Changing a minibinder against a heme-binding protein

The surface this binder covers on its target, a heme-binding protein, is made of helices, adjoining loops and a little strand, and it mixes hydrophobic, polar and charged groups.

Target sequence: MKKILMLAALCSLGSLSAFSANATITQTILSAEDAAKLITVATEKAQSLHANVCIAIVDQAGQLMSFKRMDNAPVGCIDSSILKARAGALYHTPTDKYMGRANGAEPAIATLPGMVPLGGGNPIVYRDAVIGSVGVSGSANPNEIEIAKAAAESLK

Starting 67-residue minibinder: DDDDDDDLRRLARKYPAFHAMAEPFSNADMALEFAGEFGLTRSEYRTFAEAFGFPYDEREVARMLPE

Predicted structure:
């Protein structure tokens, strides 16, 4: 009786190979409220530089969360600011890091999906994770870089 | 013709990133914004716009780009 029960227990233990669901991850997601606050910070920075810009805030997938076109910003800044923001989110790097390379020896960088190799896109980093990005367009490129960086770094 | 093709080829070498971005796009407002950021002149921008077949507003080009 005991020997038969032990053999049955060993057989039942051998048949219970299952994978536990520990391949999932938890992610921090930028809130709509904080996206709106980033627009405010970027607007104030643009005003201090006397720049009229578009400001786009996207999530980590590059999808639009918040947008502002300042008065007198050129209409071309609408799509360009959104695309700069998306590039920062997709490639995890300020877009000005690509400018010299793409317009020099490495123009293939400009053909990467969602890439904008111009300054004005800046990842939003929270606790070592990219949770979104800021895109700024419509002014001189040094202004756009400075505005996008100021907004992105304001989230602590 | 050959002169127009030579101008576009020269400009594509001068602005290889802009050329690569603008070729698949027909959004003239965005292309003009990027042209200003890459530092194109009005005539350089017109050459790209005519080659890619997208419309442009001469008043906006003159407002956004240097001679």
């Amino acid at each position: 009786m005991k020997k038969i029960l032990m053999l049955a227990a060993l057989c039942s233990l051998g048949s219970l190979s299952a994978f536990s669901a520990n391949a999932t991850i938890t992610q921090t997601i930028l809130s709509a409220e904080d996206a709106a606050k980033l627009i405010t910070v970027a607007t104030e920075k643009a005003q201090s530089l006397h720049a009229n810009v578009c400001i786009a805030i996207v999530d980590q997938a590059g999808q639009l969360m918040s947008f502002k076109r300042m008065d007198n910003a050129p209409v071309g800044c609408i799509d360009s600011s959104i695309l700069k923001a998306r590039a920062g989110a997709l490639y995890h790097t300020p877009t000005d890091k690509y400018m010299g390379r793409a317009n020099g020896a490495e123009p293939a960088i400009a053909t990467l999906p969602g890439m904008v190799p111009l300054g004005g896109g800046n990842p939003i980093v929270y606790r070592d994770a990219v949770i979104g990005s800021v895109g700024v367009s419509g002014s001189a490129n040094p202004n756009e870089i400075e505005i996008a960086k100021a907004a992105a770094e304001s989230l602590k | 013709d050959d002169d127009d093709d030579d101008d576009l080829r020269r400009l594509a070498r001068k602005y290889p990133a802009f050329h690569a971005m603008a070729e698949p796009f027909s959004n003239a407002d965005m292309a003009l914004e990027f042209a200003g950021e890459f530092g194109l002149t009005r005539s350089e921008y017109r050459t790209f716009a005519e080659a890619f077949g997208f419309p442009y507003d001469e008043r906006e080009v003159a407002r956004m780009l240097p001679e």

All structures and outcomes here come from comparing computer predictions, and none is measured. Each round changes binder residues in the best design so far, and only improvements carry forward.

1. Binder P16 rests on target N103 and P107, M30 on target D79, S80 and L83, and F38 on target N103 and L118. Is P16Q+M30R+F38I worth synthesizing for tighter binding? Prediction: No, it probably binds far worse. No reliable pose emerges, so contacts cannot identify the cause.

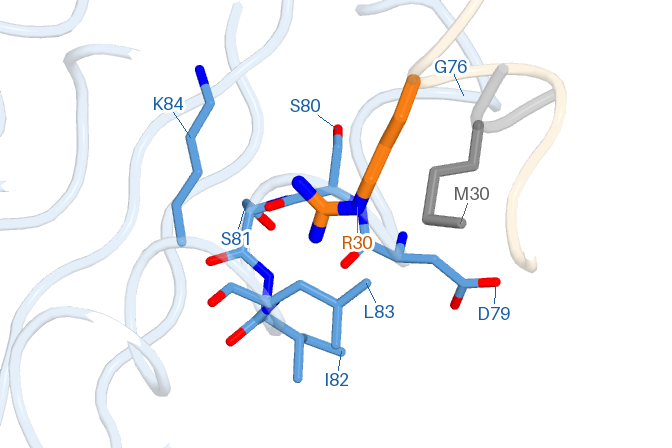
M30R is overlaid on the earlier pose near target D79, S80 and L83, with the old side chain gray, the new orange and target residues blue. These views use one predicted model apiece and draw its polar contacts as dashes; the text follows the consensus of the predictions, so the two can differ.

2. Binder A20 grazes target P107, A110 and T111, while P16 and M30 sit as before. Does P16A+A20R+M30F strengthen binding? Prediction: No, binding gets much weaker. The binder's placement is again uncertain, as in the previous round, which also replaces P16 and M30.

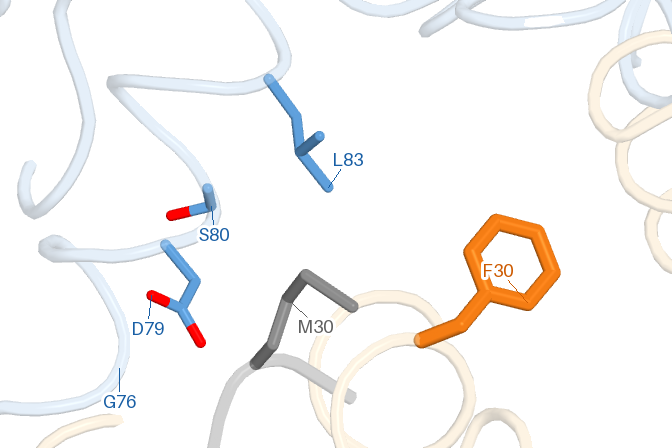
M30F is overlaid on the earlier pose near target D79, S80 and L83.

3. Binder A17 lies against target A102 and N103, and M21 against target P117. Does A17Y+M21L improve or worsen binding? Prediction: It worsens it greatly, leaving no dependable pose. Tyrosine may be too bulky for alanine's place, though M21L could contribute.

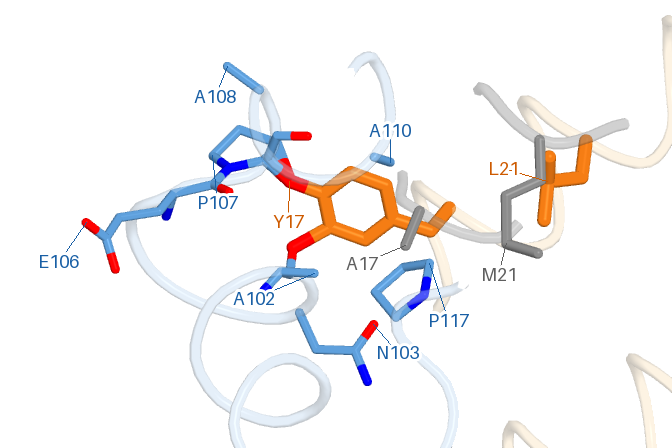
A17Y+M21L is shown with target A102, N103 and P117.

4. Binder E33 touches target G76 and hydrogen-bonds to target S137 and the G138 backbone, while binder A17 and F38 both meet target N103. Does A17I+E33I+F38V make the binder stickier? Prediction: No, far less sticky, with no clear docking position. All three new side chains branch near the backbone, which may strain their helices.

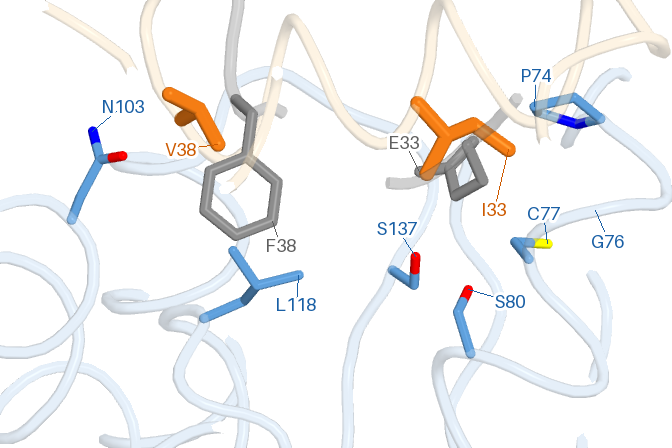
E33I+F38V is shown with target G76, N103, L118 and S137.

5. Binder P24 has no lasting target contact, M30 covers target D79, S80 and L83, and M64 touches target P74. Could P24R+M30L+M64R give a tighter hold? Prediction: Yes, a far tighter hold, and all three carry forward. R24 hydrogen-bonds to the backbone of target A110 and M115, L30 keeps methionine's partners, and R64 finds no steady partner. Binder F34 also gains target L83. Arginine's long reach to backbone oxygens plausibly helps at 24, as may removing a helical proline, but no change is tested alone.

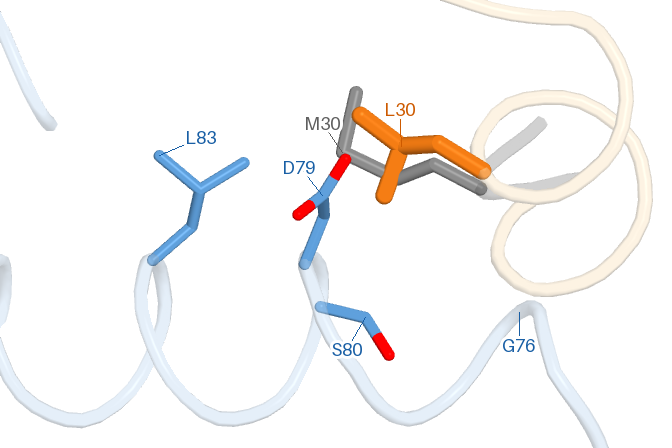
M30L is shown with target D79, S80 and L83.

6. Binder P16 touches target N103 and P107, L30 target D79, S80 and L83, and F38 target L118. Is P16M+L30Y+F38S a stronger binder? Prediction: No, it is far weaker and cannot be placed reliably. Tyrosine may crowd leucine's site, and serine offers little hydrophobic surface.

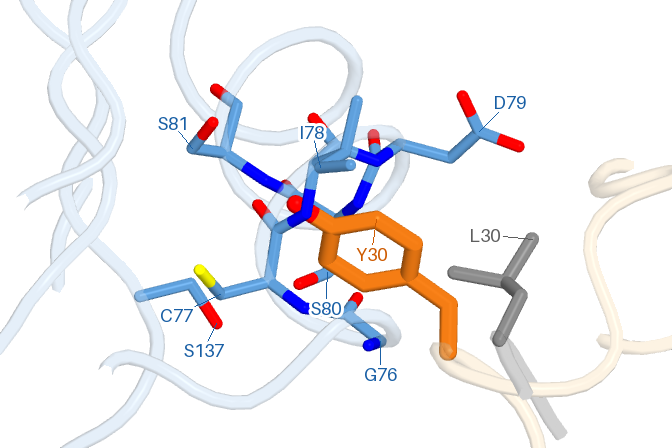
L30Y is overlaid on the earlier pose near target G76, D79 and S80.

7. Binder A17 now also forms a backbone hydrogen bond to target N103, while L30 and F38 cover target L83 and L118, respectively. Is A17L+L30K+F38I worth making for tighter binding? Prediction: No, it probably binds much worse. Without a trustworthy pose, crowding at 17 and a partly buried charge at 30 remain guesses.

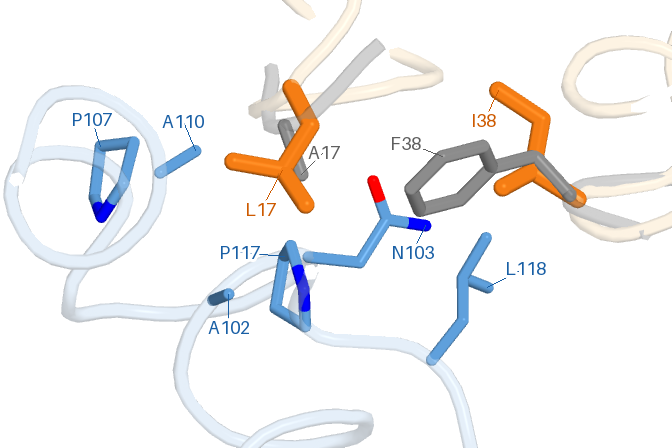
A17L+F38I is overlaid on the earlier pose near target A102, N103 and L118.

8. Binder E37 forms a salt bridge with target K84, touches target L118 and hydrogen-bonds to target S137; binder H19 and A31 lack steady target contacts. Does H19N+A31M+E37D strengthen binding? Prediction: Yes, it does, and the changes are kept. D37 retains target K84 and L118 and hydrogen-bonds to target N141 instead, so the shorter acid may fit better. N19 and M31 stay out of contact. Elsewhere, binder F25 replaces F34 against target L83, R64 hydrogen-bonds to the target S139 backbone, and binder N27 loses its bond to target D79.

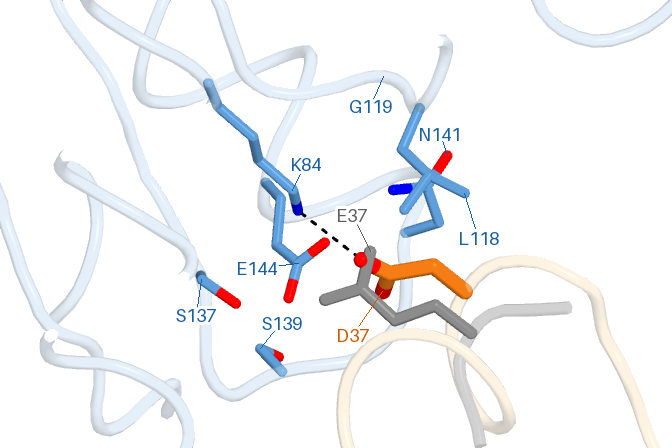
E37D is shown with target K84, L118, S137 and N141.

9. Binder A17 sits against target A102 and N103, and D37 pairs with target K84 and N141. Does A17Y+D37I help or hurt binding? Prediction: It hurts badly, and no convincing pose remains. Isoleucine cannot form the salt bridge, which may compound crowding by tyrosine.

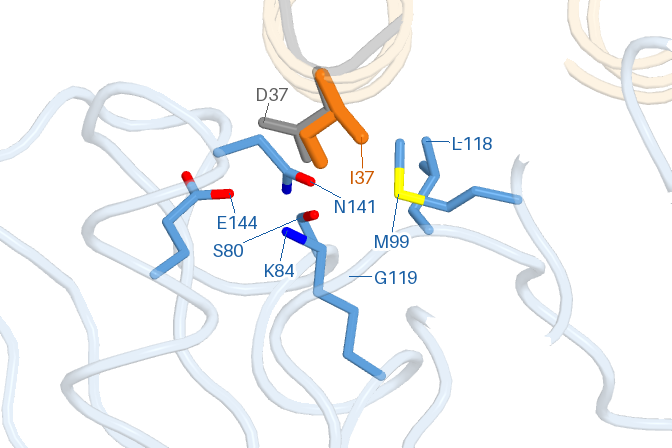
D37I is overlaid on the earlier pose near target K84, L118 and N141.

10. Neither binder G36 nor T47 steadily touches the target. Does G36A+T47V make the binder stickier? Prediction: Yes, stickier, and both carry forward. Neither new residue makes steady contact, and binder E33 merely gains target P74, so contacts explain little. Alanine favors helices more than glycine does and may steady the one carrying binder D37 and F38.

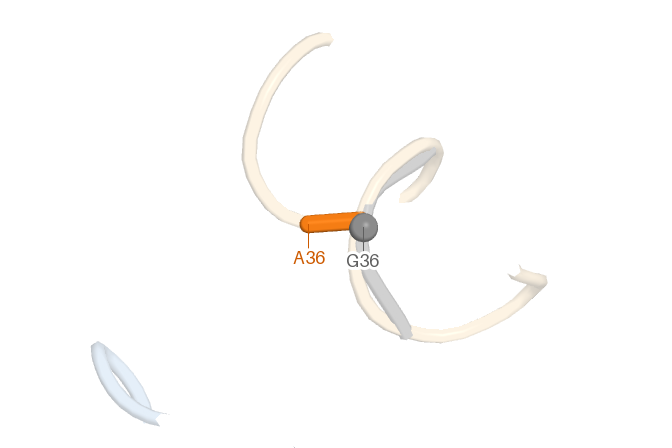
G36A is shown with no target residue near enough to draw.

11. Binder P16 and F18 meet target N103, the latter only lightly. Binder R64 now touches target G138, bonds to the target S139 backbone and forms a salt bridge with target E144. Could P16L+F18Y+R64G tighten the hold? Prediction: No, the hold is far looser and the pose unresolved. Losing arginine's side-chain interactions is one plausible cause.

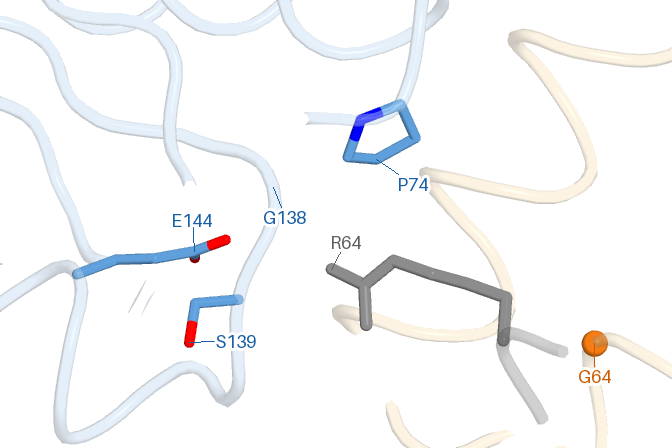
R64G is shown with target G138, S139 and E144.

12. Binder R24 bonds to target A110 and M115, D29 touches target V75, and L30 covers target D79, S80 and L83. Is R24Q+D29L+L30N a stronger binder? Prediction: No, much weaker. Q24 bonds only to target A110, L29 just brushes target G76, and N30 trades its packing for a backbone hydrogen bond to target S80. Binder A17 and D37 also lose hydrogen bonds. The losses at 24 and 30 likely matter.

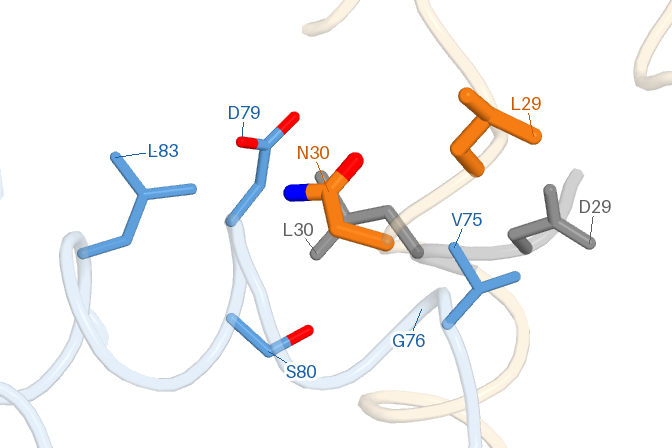
L30N+D29L is shown with target V75, G76, S80 and L83.

13. Binder F18 skims target N103, while D37 and R64 form salt bridges with target K84 and E144, respectively. Is F18I+D37N+R64L worth synthesizing for tighter binding? Prediction: No, it probably binds far worse. The binder shifts, I18 and L64 have no steady contact, and N37 lies against target M99, L118 and N141. Both salt bridges vanish, suggesting that the charges matter.

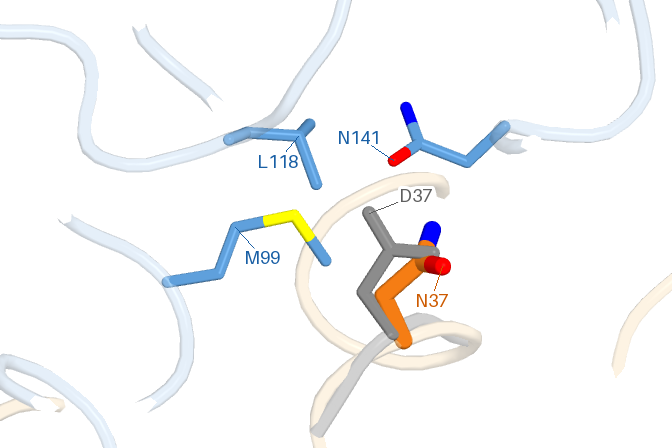
D37N is shown with target M99, L118 and N141, the old binder overlaid on the new pose.

14. Binder D29 touches target V75, and F38 rests on target N103 and L118. Does D29L+F38Y strengthen binding? Prediction: No, binding stays about the same, so neither is kept. L29 still meets target V75. Y38 retains the ring's contacts, adds target M99 and hydrogen-bonds to the target P117 backbone, but binder D37 loses its bond to target N141. Gains and losses may cancel.

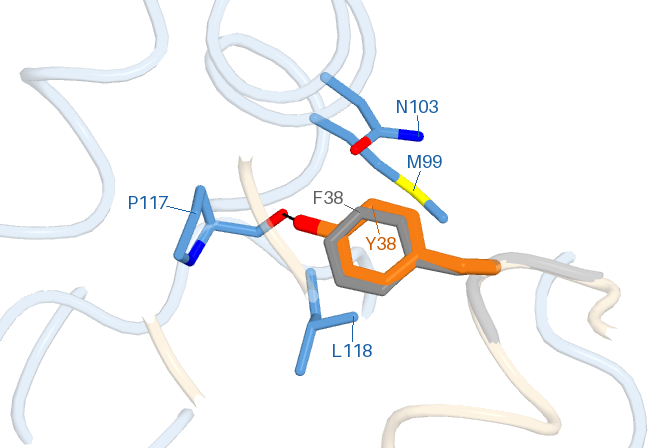
F38Y is shown with target M99, N103, P117 and L118.

15. Binder A17 nestles against target A102 and N103, and F25 against target L83. Does A17S+F25K improve or worsen binding? Prediction: It worsens it sharply, with no reliable placement. Lysine probably suits the target's leucine poorly, and serine, though small, may be too polar at 17.

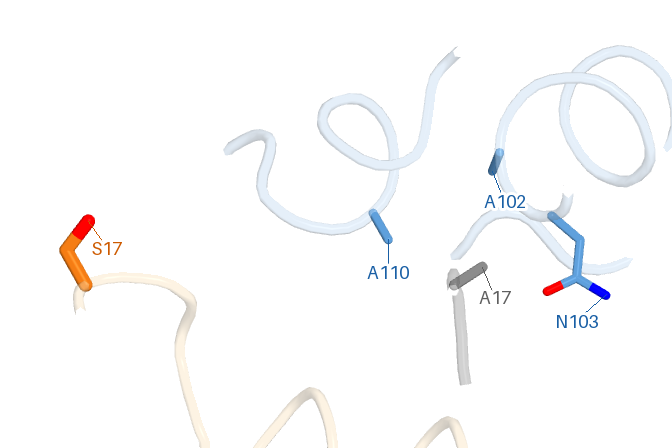
A17S is overlaid on the earlier pose near target A102, N103 and A110.

16. Binder D37 pairs with target K84, and both D37 and F38 touch target L118. Does D37R+F38S make the binder stickier? Prediction: No, far less sticky. In a shifted pose, R37 touches target M99 and L118 without the salt bridge, and S38 only hydrogen-bonds to target N103. Charge reversal and loss of the ring may both contribute.

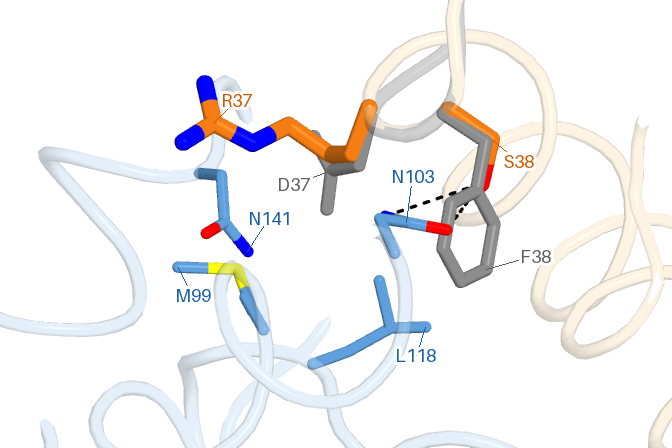
D37R+F38S is shown with target M99, N103 and L118, the old binder overlaid on the new pose.

17. Binder A17 touches target A102 and bonds to target N103, while R64 engages target G138, S139 and E144. Could A17M+R64M give a tighter hold? Prediction: No, a far looser one. M17 touches target A102, A110 and P117 but loses N103, and M64 meets only target P74. The new packing apparently cannot replace the lost polar interactions.

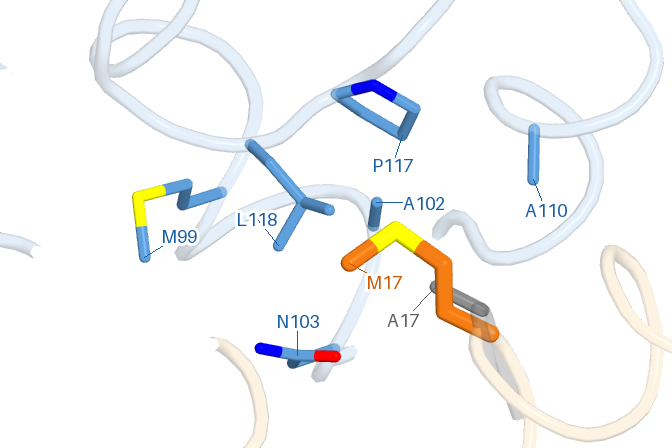
A17M is shown with target A102, N103, A110 and P117.

The best design overall comes from round 10. It carries H19N+P24R+M30L+A31M+G36A+E37D+T47V+M64R and is predicted to bind far better than the start, with a confidently modelled interface.

Final sequence: DDDDDDDLRRLARKYPAFNAMAERFSNADLMLEFAADFGLTRSEYRVFAEAFGFPYDEREVARRLPE

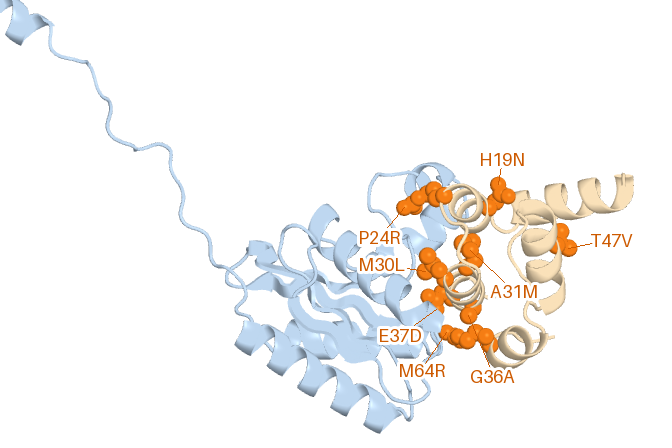
The final complex shows the target in pale blue and the binder in pale orange, with changed side chains as orange spheres.

The predictions favor a binder with hydrophobic contacts secured by polar ones. For packing, they favor leucine at binder position 30 and phenylalanine at 25 against target L83, and an aromatic ring at 38 against target L118. Binder M21 and F34 add cover over target V116 to L118, while binder P16 and the small A17 fit beside target N103. For polar contacts, they favor arginine at 24 for the backbone of target A110 and M115, an acid at 37 for target K84, and arginine at 64 for target S139 and E144.

Designs are predicted to fare poorly when they replace binder P16 or A17, put an aromatic, charged or polar side chain at 30, remove the ring at 38, or give up either salt bridge. Because every round combines changes, each of these preferences remains an inference.